The starting design was an antibody Fv set against a mostly helical face of bacterial alkyl hydroperoxide reductase protein F. All structures and outcomes here were predicted by computation, and none was measured.

Target: MLDTNMKTQLRAYLEKLTKPVELIATLDDSAKSAEIKELLTEIAELSEKVTFKEDNTLAVRKPSFLITNPGSHQGPRFCRFSAGS

Starting design: VH: EVQLVESGGGLVQPGGSLRLSCAASGFLFSIYSMNWVRQAPGKGLEWVGQIKSKSDGYTTHYAESVKGRFTISRDDSKNSLYLQMNSLKTEDTAVYYCARAALLTGAINYWGQGTTVTVSS VL: DIVMTQTPLSLSVTPGQPASISCKSSQSLVDSMGINLLNWVLQKPGQSPQRLIYEASNRYSGVPDRFSGSGSGTDFTLKISRVEAEDVGVYYCMQSKNLRTFGQGTKLEIK

This is the structural model for those sequences.
């Protein structure tokens, strides 16, 4: 289940965008990864400034995603997603 | 690519019943709120109802004009949305659209082709 | 129940001229974050409805920049700066704050 707090934070972040960003997700085959993929894909549909890529080869937590400048691997990483318990 | 394909429309007499189906593909169906929207001939769009995702308890809501007569259900294992229509009236004659609500905004962002229901003697 | 009222119900526009459509809601459409939950949908002749604008003023990807949405609270406007032949159809506003309610639609025709 997608966390309402995370959705709120992502909406706020999108409202502040002035330059292109890249969402780079590192995902496994879990249900949570599938949910994150859907959300990030939808966000890329809402703004021409946002692109979405998967890079499942990174040695990081799964699922996680990075918000960064295109071509960079620097920026905030989001690794903790509450299950809707 | 997101696809929504409605089926089950047809001609039915007043007082009859009909069940519509919507086959979904190209997205993770189980996490989306799904909607039915209808359009009578020559008229505007009318929201019929919704069914929320599993994580939101599969809660349903209906427009007053159909409450008690129509039932929305879903089968996440079949990526399918359903509309059971009972006690049909001539004013239920319409094209019925399956529609997906966005995760982030709640706006309806994808629509099917529609299936036509005609309620007539 | 949030009632949505569109004006006018019909427009006939010379190609290249602007068009403006008003949508009013019976209740404020502002959510707890200050976002206006008002959407615009276009139905071209013989087609299914398609998304146009979300959150009052944001165009979906692929929507031409001649379309612009504005307004807040209970009063909203969709403008087309220079109408083209492909813009023909019925425009609906839709609130998504409390369930969904459509306006009556505004039919746009070319003279």
């Amino acid at each position: 289940m997608l966390d309402t707090n995370m959705k709120t934070q992502l909406r706020a972040y999108l409202e502040k965008l002035t330059k292109p960003v890249e969402l780079i997700a590192t995902l496994d085959d879990s249900a949570k990864s599938a949910e994150i993929k859907e959300l990030l894909t939808e966000i890329a549909e809402l703004s021409e400034k946002v692109t979405f890529k998967e890079d499942n080869t990174l040695a990081v937590r799964k699922p996680s995603f990075l918000i960064t400048n295109p071509g960079s691997h620097q920026g905030p990483r989001f690794c903790r997603f509450s299950a809707g318990s | 690519e997101v696809q929504l394909v409605e089926s089950g429309g047809g001609l039915v007499q007043p007082g009859g019943s009909l069940r519509l189906s919507c086959a979904a593909s190209g997205f993770l169906f189980s996490i989306y709120s799904m909607n039915w929207v209808r359009q009578a001939p020559g008229k505007g769009l009318e929201w019929v109802g919704q069914i929320k995702s599993k994580s939101d308890g599969y809660t349903t809501h209906y427009a007053e004009s159909v409450k008690g007569r129509f039932t929305i259900s879903r089968d996440d294992s079949k990526n399918s949305l359903y509309l059971q229509m009972n006690s049909l009236k001539t004013e239920d004659t319409a094209v019925y659209y399956c529609a997906r609500a966005a995760l982030l905004t709640g706006a309806i962002n994808y629509w099917g082709q529609g299936t036509t229901v005609t309620v007539s003697s | 129940d949030i009632v949505m009222t569109q004006t006018p119900l019909s427009l006939s526009v010379t190609p290249g001229q602007p068009a403006s459509i008003s949508c009013k809601s019976s209740q404020s459409l502002v959510d707890s974050m200050g976002i206006n939950l008002l959407n615009w949908v276009l139905q071209k002749p013989g087609q299914s409805p398609q998304r146009l604008i979300y959150e009052a003023s944001n165009r979906y990807s692929g929507v031409p920049d001649r379309f612009s949405g504005s307004g807040s609270g209970t009063d909203f406007t969709l403008k087309i700066s220079r109408v083209e032949a492909e813009d023909v159809g019925v425009y609906y506003c839709m609130q998504s704050k409390n369930l969904r309610t459509f306006g009556q639609g505004t039919k746009l025709e070319i003279k």

Numbering is sequential along each chain. Binder residues are marked VH or VL, and all others belong to the target.

VH Leu28, VH Ile31 and VH Tyr32 gathered around target Glu38. In CDR-H3, VH Leu103 and VH Leu104 lay against the helices and hydrogen-bonded to Glu42 through their backbones. VL Tyr54 and VL Tyr60 met Leu46, while salt bridges tied the light chain to Arg11 and Glu45.

## Mutant 1: VH Ser55 to Asp

This CDR-H2 serine rested against target Met1. With Asp included, the binder was predicted to track the starting design closely, and the swap was not kept. Asp still touched Met1, and its nearness to the like-charged Glu35 had no evident net cost.

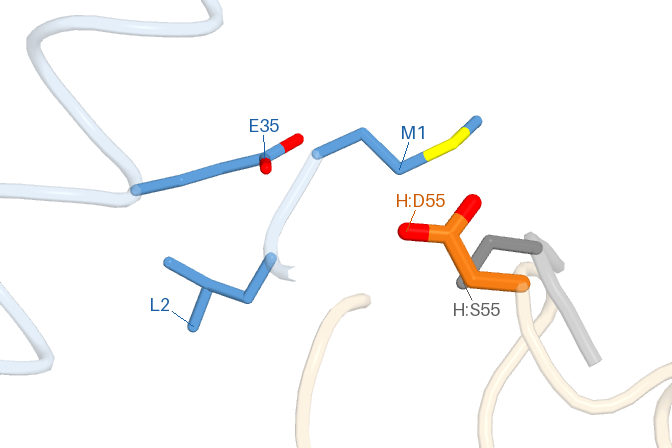
VH Ser55 to Asp beside target Met1, Leu2 and Glu35, with the old side chain gray, the new one orange and target residues blue. Throughout, dashed lines are the polar contacts of just the one model drawn; some don't hold up in repeat predictions, and the text doesn't count them.

## Mutant 2: VH Asn109 to Glu

This CDR-H3 asparagine only grazed target Glu42. Introducing Glu produced a large loss in predicted binding. The mutant could not be placed reliably, so repulsion from the acidic helix remained only a guess.

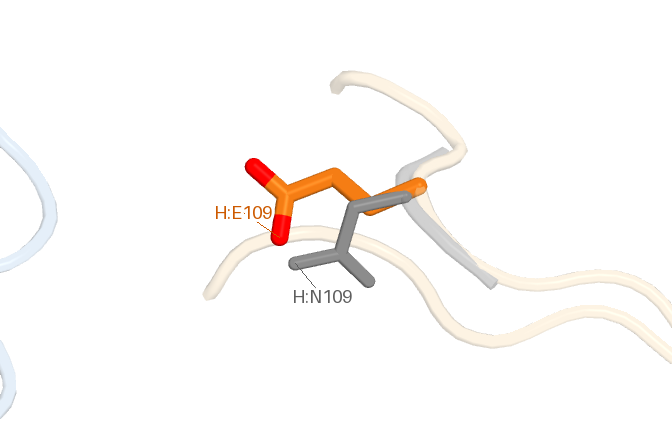
VH Asn109 to Glu, with the old binder laid onto the new pose and no target residue near enough to draw.

## Mutant 3: VL Ser61 to Ala

This CDR-L2 serine lay against target Glu45. Once the binder acquired Ala, the modelled complex was more stable, and this became the best design so far. Ala touched Glu45 and Glu48 and formed a backbone-to-backbone hydrogen bond with Glu45, although VH Leu103 lost its packing against Glu42. The small methyl group may have let the loop settle closer.

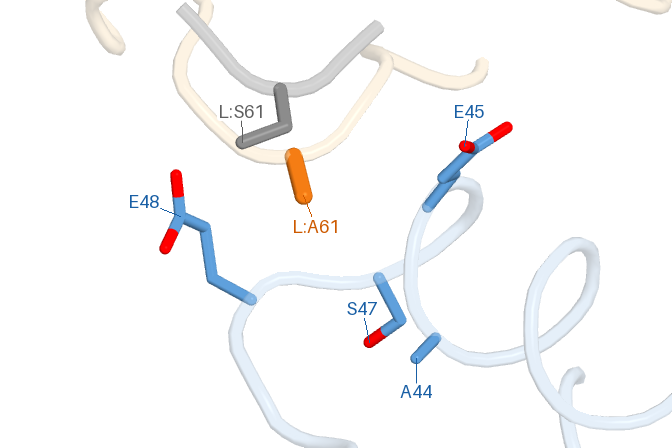
VL Ser61 to Ala among target Ala44, Glu45, Ser47 and Glu48.

## Mutant 4: VL Tyr54 to Met

This framework tyrosine leaned on target Leu46 and hydrogen-bonded to its backbone. The Met variant was computed to bind less tightly than the best design so far. Met still reached Leu46 but lacked the hydrogen bond, and other binder contacts with Glu45, Leu46 and Glu48 fell away. The tyrosine probably steadied this whole patch.

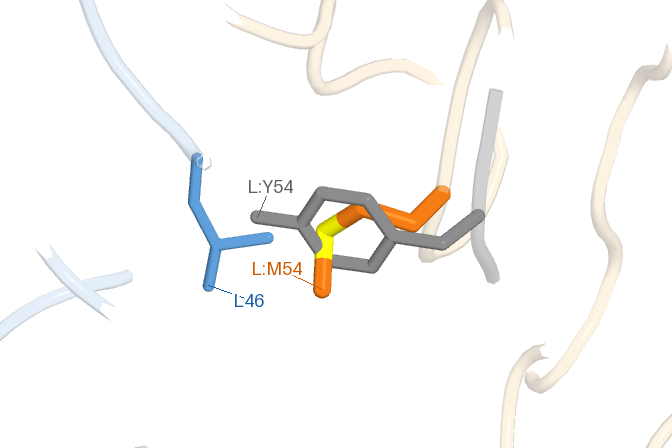
VL Tyr54 to Met next to target Leu46.

## Mutant 5: VL Met33 to Asn

This CDR-L1 methionine touched target Thr8. In predicted binding, Asn made the binder superior to the best design so far, and it was carried forward with VL Ala61. Asn held no lasting contact with the target, so contacts did not explain the gain. A small polar residue may simply have suited the rim better.

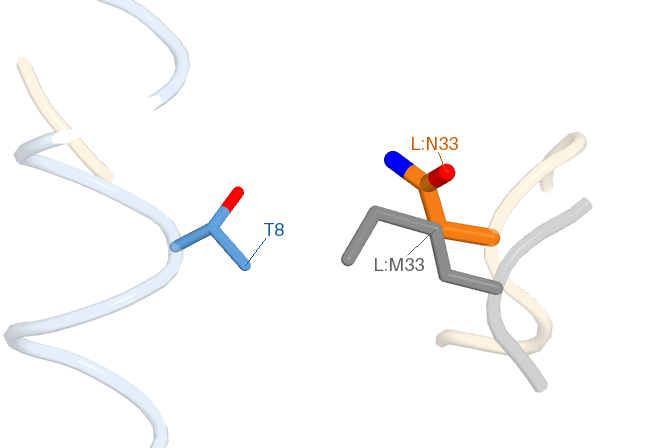
VL Met33 to Asn near target Thr8.

## Mutant 6: VH Ile31 to His

This CDR-H1 isoleucine sat against target Glu35 and Glu38. With His in its place, the binder was expected to bind worse. His retained only the Glu35 contact. A branched aliphatic group probably fitted the carbon stems of the glutamates better than a flat, polar ring.

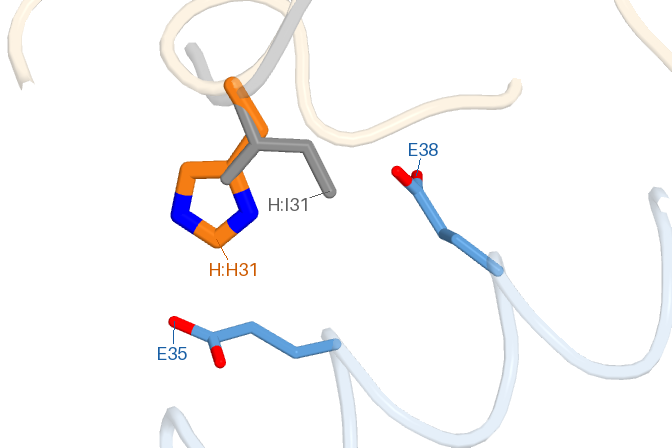
VH Ile31 to His beside target Glu35 and Glu38.

## Mutant 7: VL Lys97 to Gly

This CDR-L3 lysine had no regular partner on the target. Carrying Gly, the binder was predicted to keep pace with the best design so far, which stayed unchanged. Gly found no partner either, suggesting that the position lay outside the working interface.

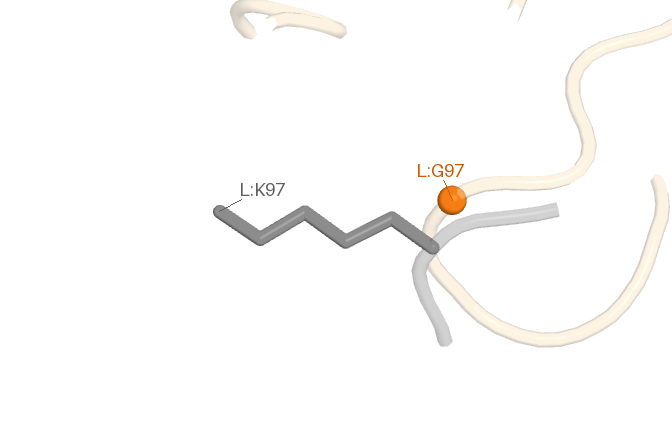
VL Lys97 to Gly, with no target residue close enough to show.

## Mutant 8: VH Leu103 to His

This leucine nestled against target Leu2 and Glu38, its backbone bonded to Glu42. Introduced into the best design so far, His produced a loss in computed binding. The backbone bond survived, but the packing vanished, and a new contact between VH Leu104 and target Leu46 did not compensate. The site appeared to need a nonpolar side chain.

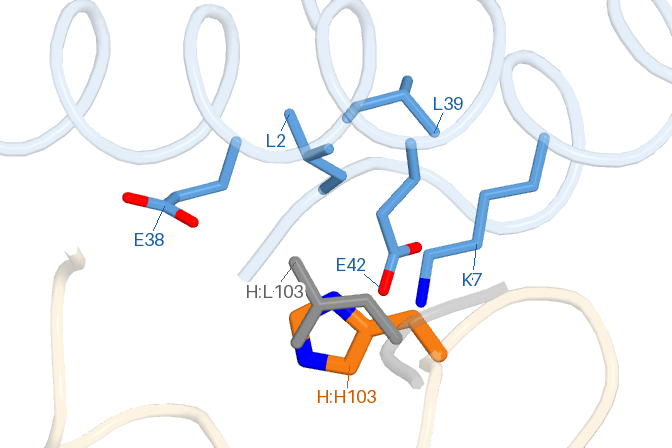
VH Leu103 to His among target Leu2, Lys7, Glu38, Leu39 and Glu42.

## Mutant 9: VH Leu104 to Val

By this stage the leucine touched target Lys7, Arg11, Leu39 and Glu42, with backbone hydrogen bonds to Arg11 and Glu42. When the binder took Val, the predicted complex was less stable. Val met Arg11, Ile43 and Leu46 but made neither hydrogen bond. Its shorter reach and branching next to the backbone may have shifted the loop.

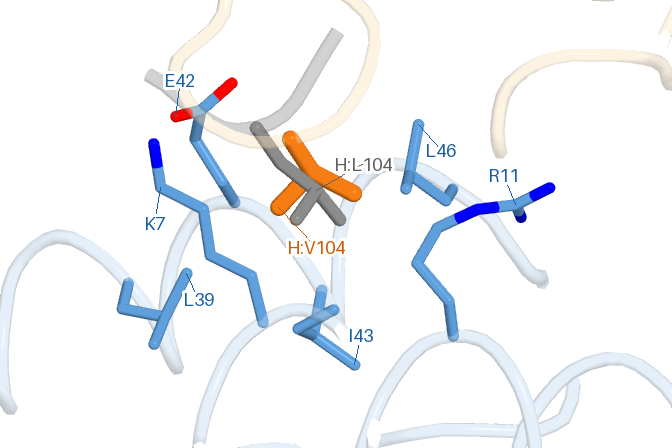
VH Leu104 to Val amid target Lys7, Arg11, Leu39, Glu42, Ile43 and Leu46.

## Mutant 10: VL Tyr54 to Phe

The tyrosine held target Leu46 through both packing and a hydrogen bond. In the model, the Phe variant bound less tightly than the best design so far. The ring stayed on Leu46, but the bond was gone. Since Met had lost the same bond, the hydroxyl was the likely missing piece in both mutants.

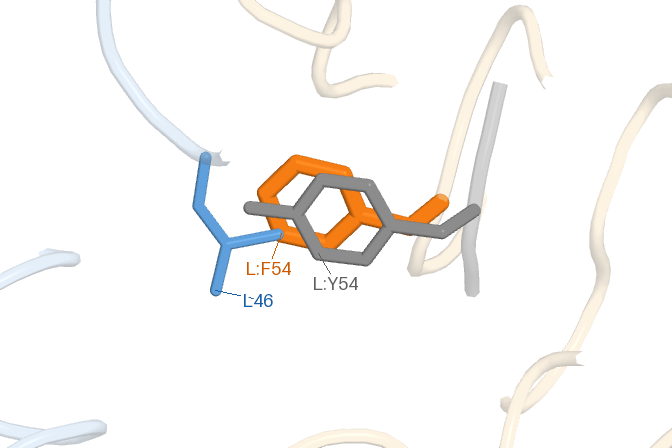
VL Tyr54 to Phe beside target Leu46.

## Mutant 11: VH Ser55 to Val

The serine now only brushed target Met1. For predicted binding, Val left the binder on par with the best design so far, and it was not adopted. Val made fuller contact with Met1, but chain ends are often mobile, which may be why neither Val nor Asp mattered here.

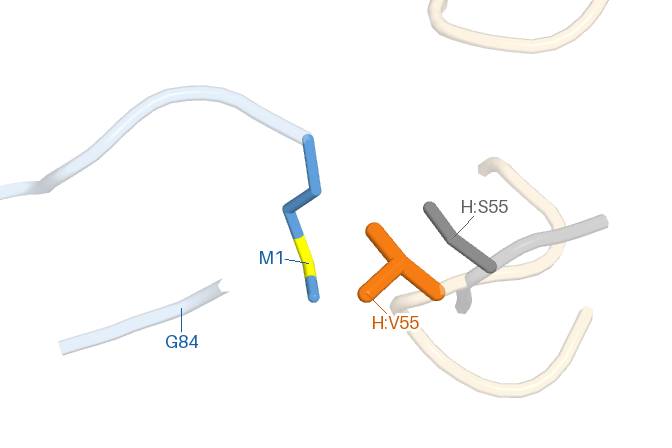
VH Ser55 to Val near target Met1 and Gly84.

## Mutant 12: VL Arg59 to Lys

This CDR-L2 arginine made glancing contact with target Leu46. After the swap to Lys, the binder was expected to bind equally well, and Arg stayed. Lys preserved both the charge and the marginal contact, so the target presumably saw little difference.

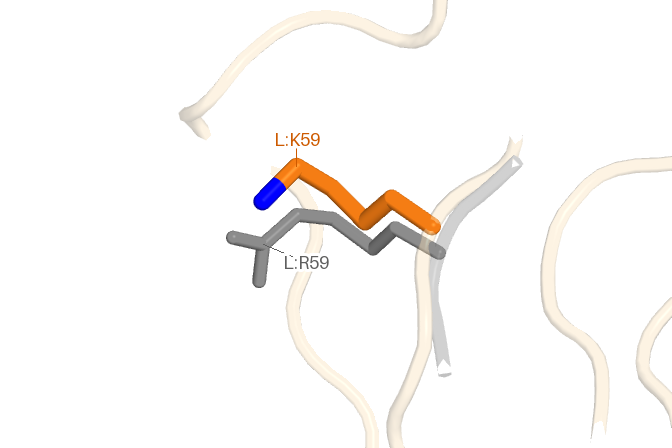
VL Arg59 to Lys, with no target residue within drawing range.

## Mutant 13: VH Leu103 to Gln

The leucine covered target Leu2 and Glu38 while its backbone held Glu42. With Gln included, the binder was predicted to fall far short of the best design so far. Gln kept the backbone bond and lay against Glu42, leaving Leu2 and Glu38. As with His, a polar group seemed unable to replace the hydrophobic packing.

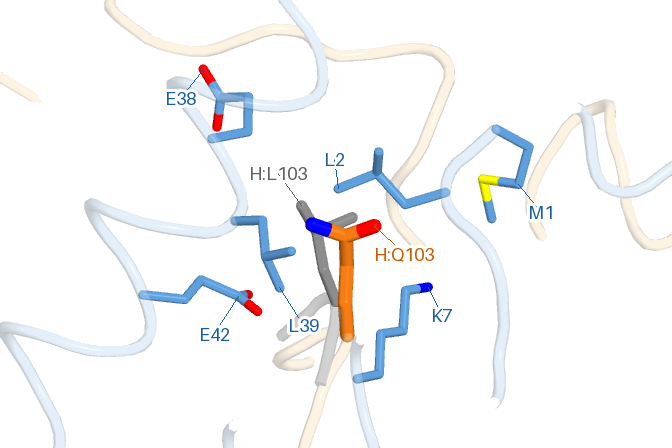
VH Leu103 to Gln among target Met1, Leu2, Lys7, Glu38, Leu39 and Glu42.

## Mutant 14: VL Ala61 to Val

The alanine touched target Glu45 and Glu48 and shared a backbone bond with Glu45. Introducing Val produced a loss in modelled binding. Val retained those contacts and added Ser47. Elsewhere, packing against Glu42 passed from VH Leu104 to VH Leu103, VL Asp31 gained a salt bridge to Arg11, and VL Glu55 came near the like-charged Glu15. The extra bulk may have nudged the Fv into a poorer fit despite the added contacts.

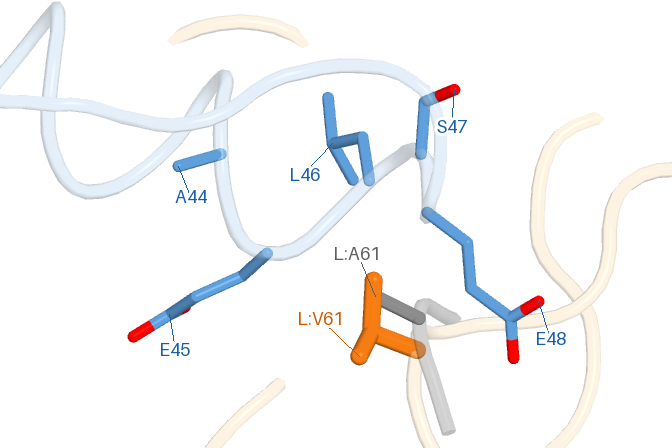
VL Ala61 to Val along target Ala44 through Glu48.

## Mutant 15: VH Thr105 to Ile

This CDR-H3 threonine touched target Leu46 and hydrogen-bonded to Glu42 through its backbone. Once the binder acquired Ile, the computed complex was more stable, and the swap was kept. Ile stayed on Leu46 without that bond, while VH Ile31 reached Leu2, VH Leu103 reached Leu39 and VH Leu104 reached Leu46. Broader hydrophobic packing probably outweighed the lost bond.

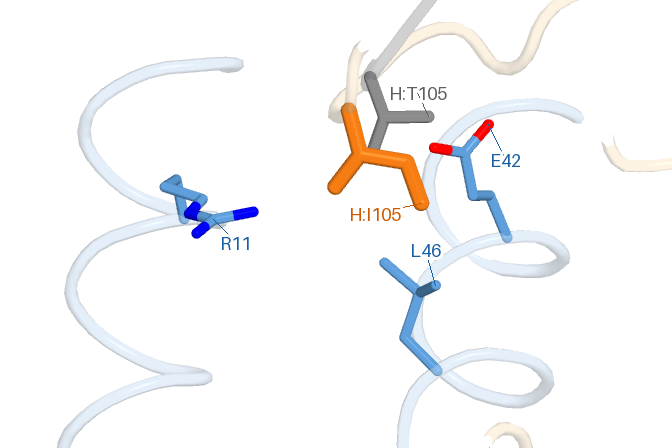
VH Thr105 to Ile beside target Arg11, Glu42 and Leu46.

## Mutant 16: VL Tyr60 to Asn

This CDR-L2 tyrosine pressed against target Leu46. The Asn variant was predicted to bind far less tightly than the best design so far. Asn scarcely reached Glu45 and Leu46. VH Ile31 lost its packing with Leu2, VH Leu104 with Leu46 and VL Arg51 with Glu45, while VL Glu55 approached Glu15. The large ring likely both covered Leu46 and braced the pose.

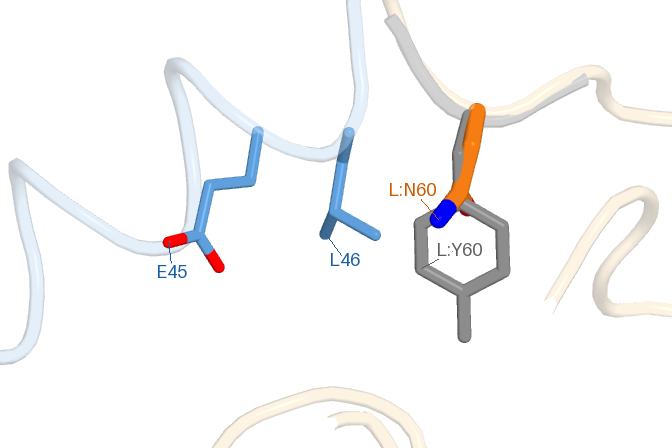
VL Tyr60 to Asn near target Glu45 and Leu46.

## The best design overall

The best design combined VL Ser61 to Ala, VL Met33 to Asn and VH Thr105 to Ile. It was predicted to bind far better than the start, with moderate confidence in the modelled interface.

Final design: VH: EVQLVESGGGLVQPGGSLRLSCAASGFLFSIYSMNWVRQAPGKGLEWVGQIKSKSDGYTTHYAESVKGRFTISRDDSKNSLYLQMNSLKTEDTAVYYCARAALLIGAINYWGQGTTVTVSS VL: DIVMTQTPLSLSVTPGQPASISCKSSQSLVDSNGINLLNWVLQKPGQSPQRLIYEASNRYAGVPDRFSGSGSGTDFTLKISRVEAEDVGVYYCMQSKNLRTFGQGTKLEIK

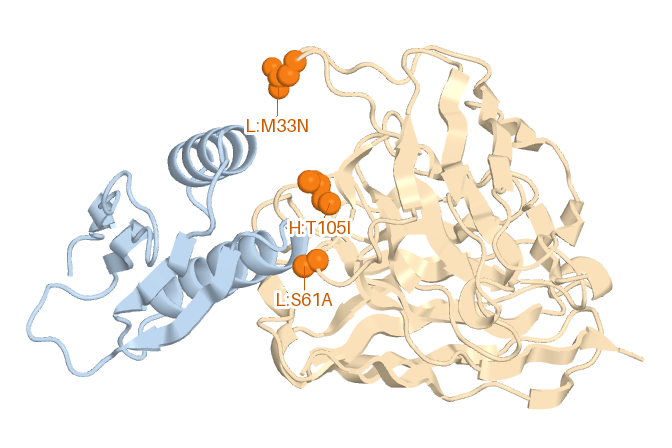
The whole final complex, with the target pale blue, the binder pale orange and side chains that differ from the start as orange spheres.

## What this target wanted

The predictions favored aliphatic side chains against the helices: Leu at VH 103 and VH 104, and Ile at VH 105 and VH 31. Together these covered target Leu2, Leu39, Ile43, Leu46 and the neighboring glutamates, while the CDR-H3 backbone bonded to Glu42. Around Leu46, they favored the ring of VL Tyr60 and the hydroxyl of VL Tyr54. Ala suited VL 61 better than Ser or Val, and Asn suited VL 33 better than Met. Polar links from VH Tyr32 to Glu38, VH Tyr110 and VL Arg51 to Glu45, and VL Glu55 to Arg11 persisted but went untested.

The swaps tried at VH 55, VL 59 and VL 97 made little difference. The predictions argued against His at VH 31, a polar residue at VH 103, Val at VH 104, Glu at VH 109, and giving up either tyrosine beside Leu46.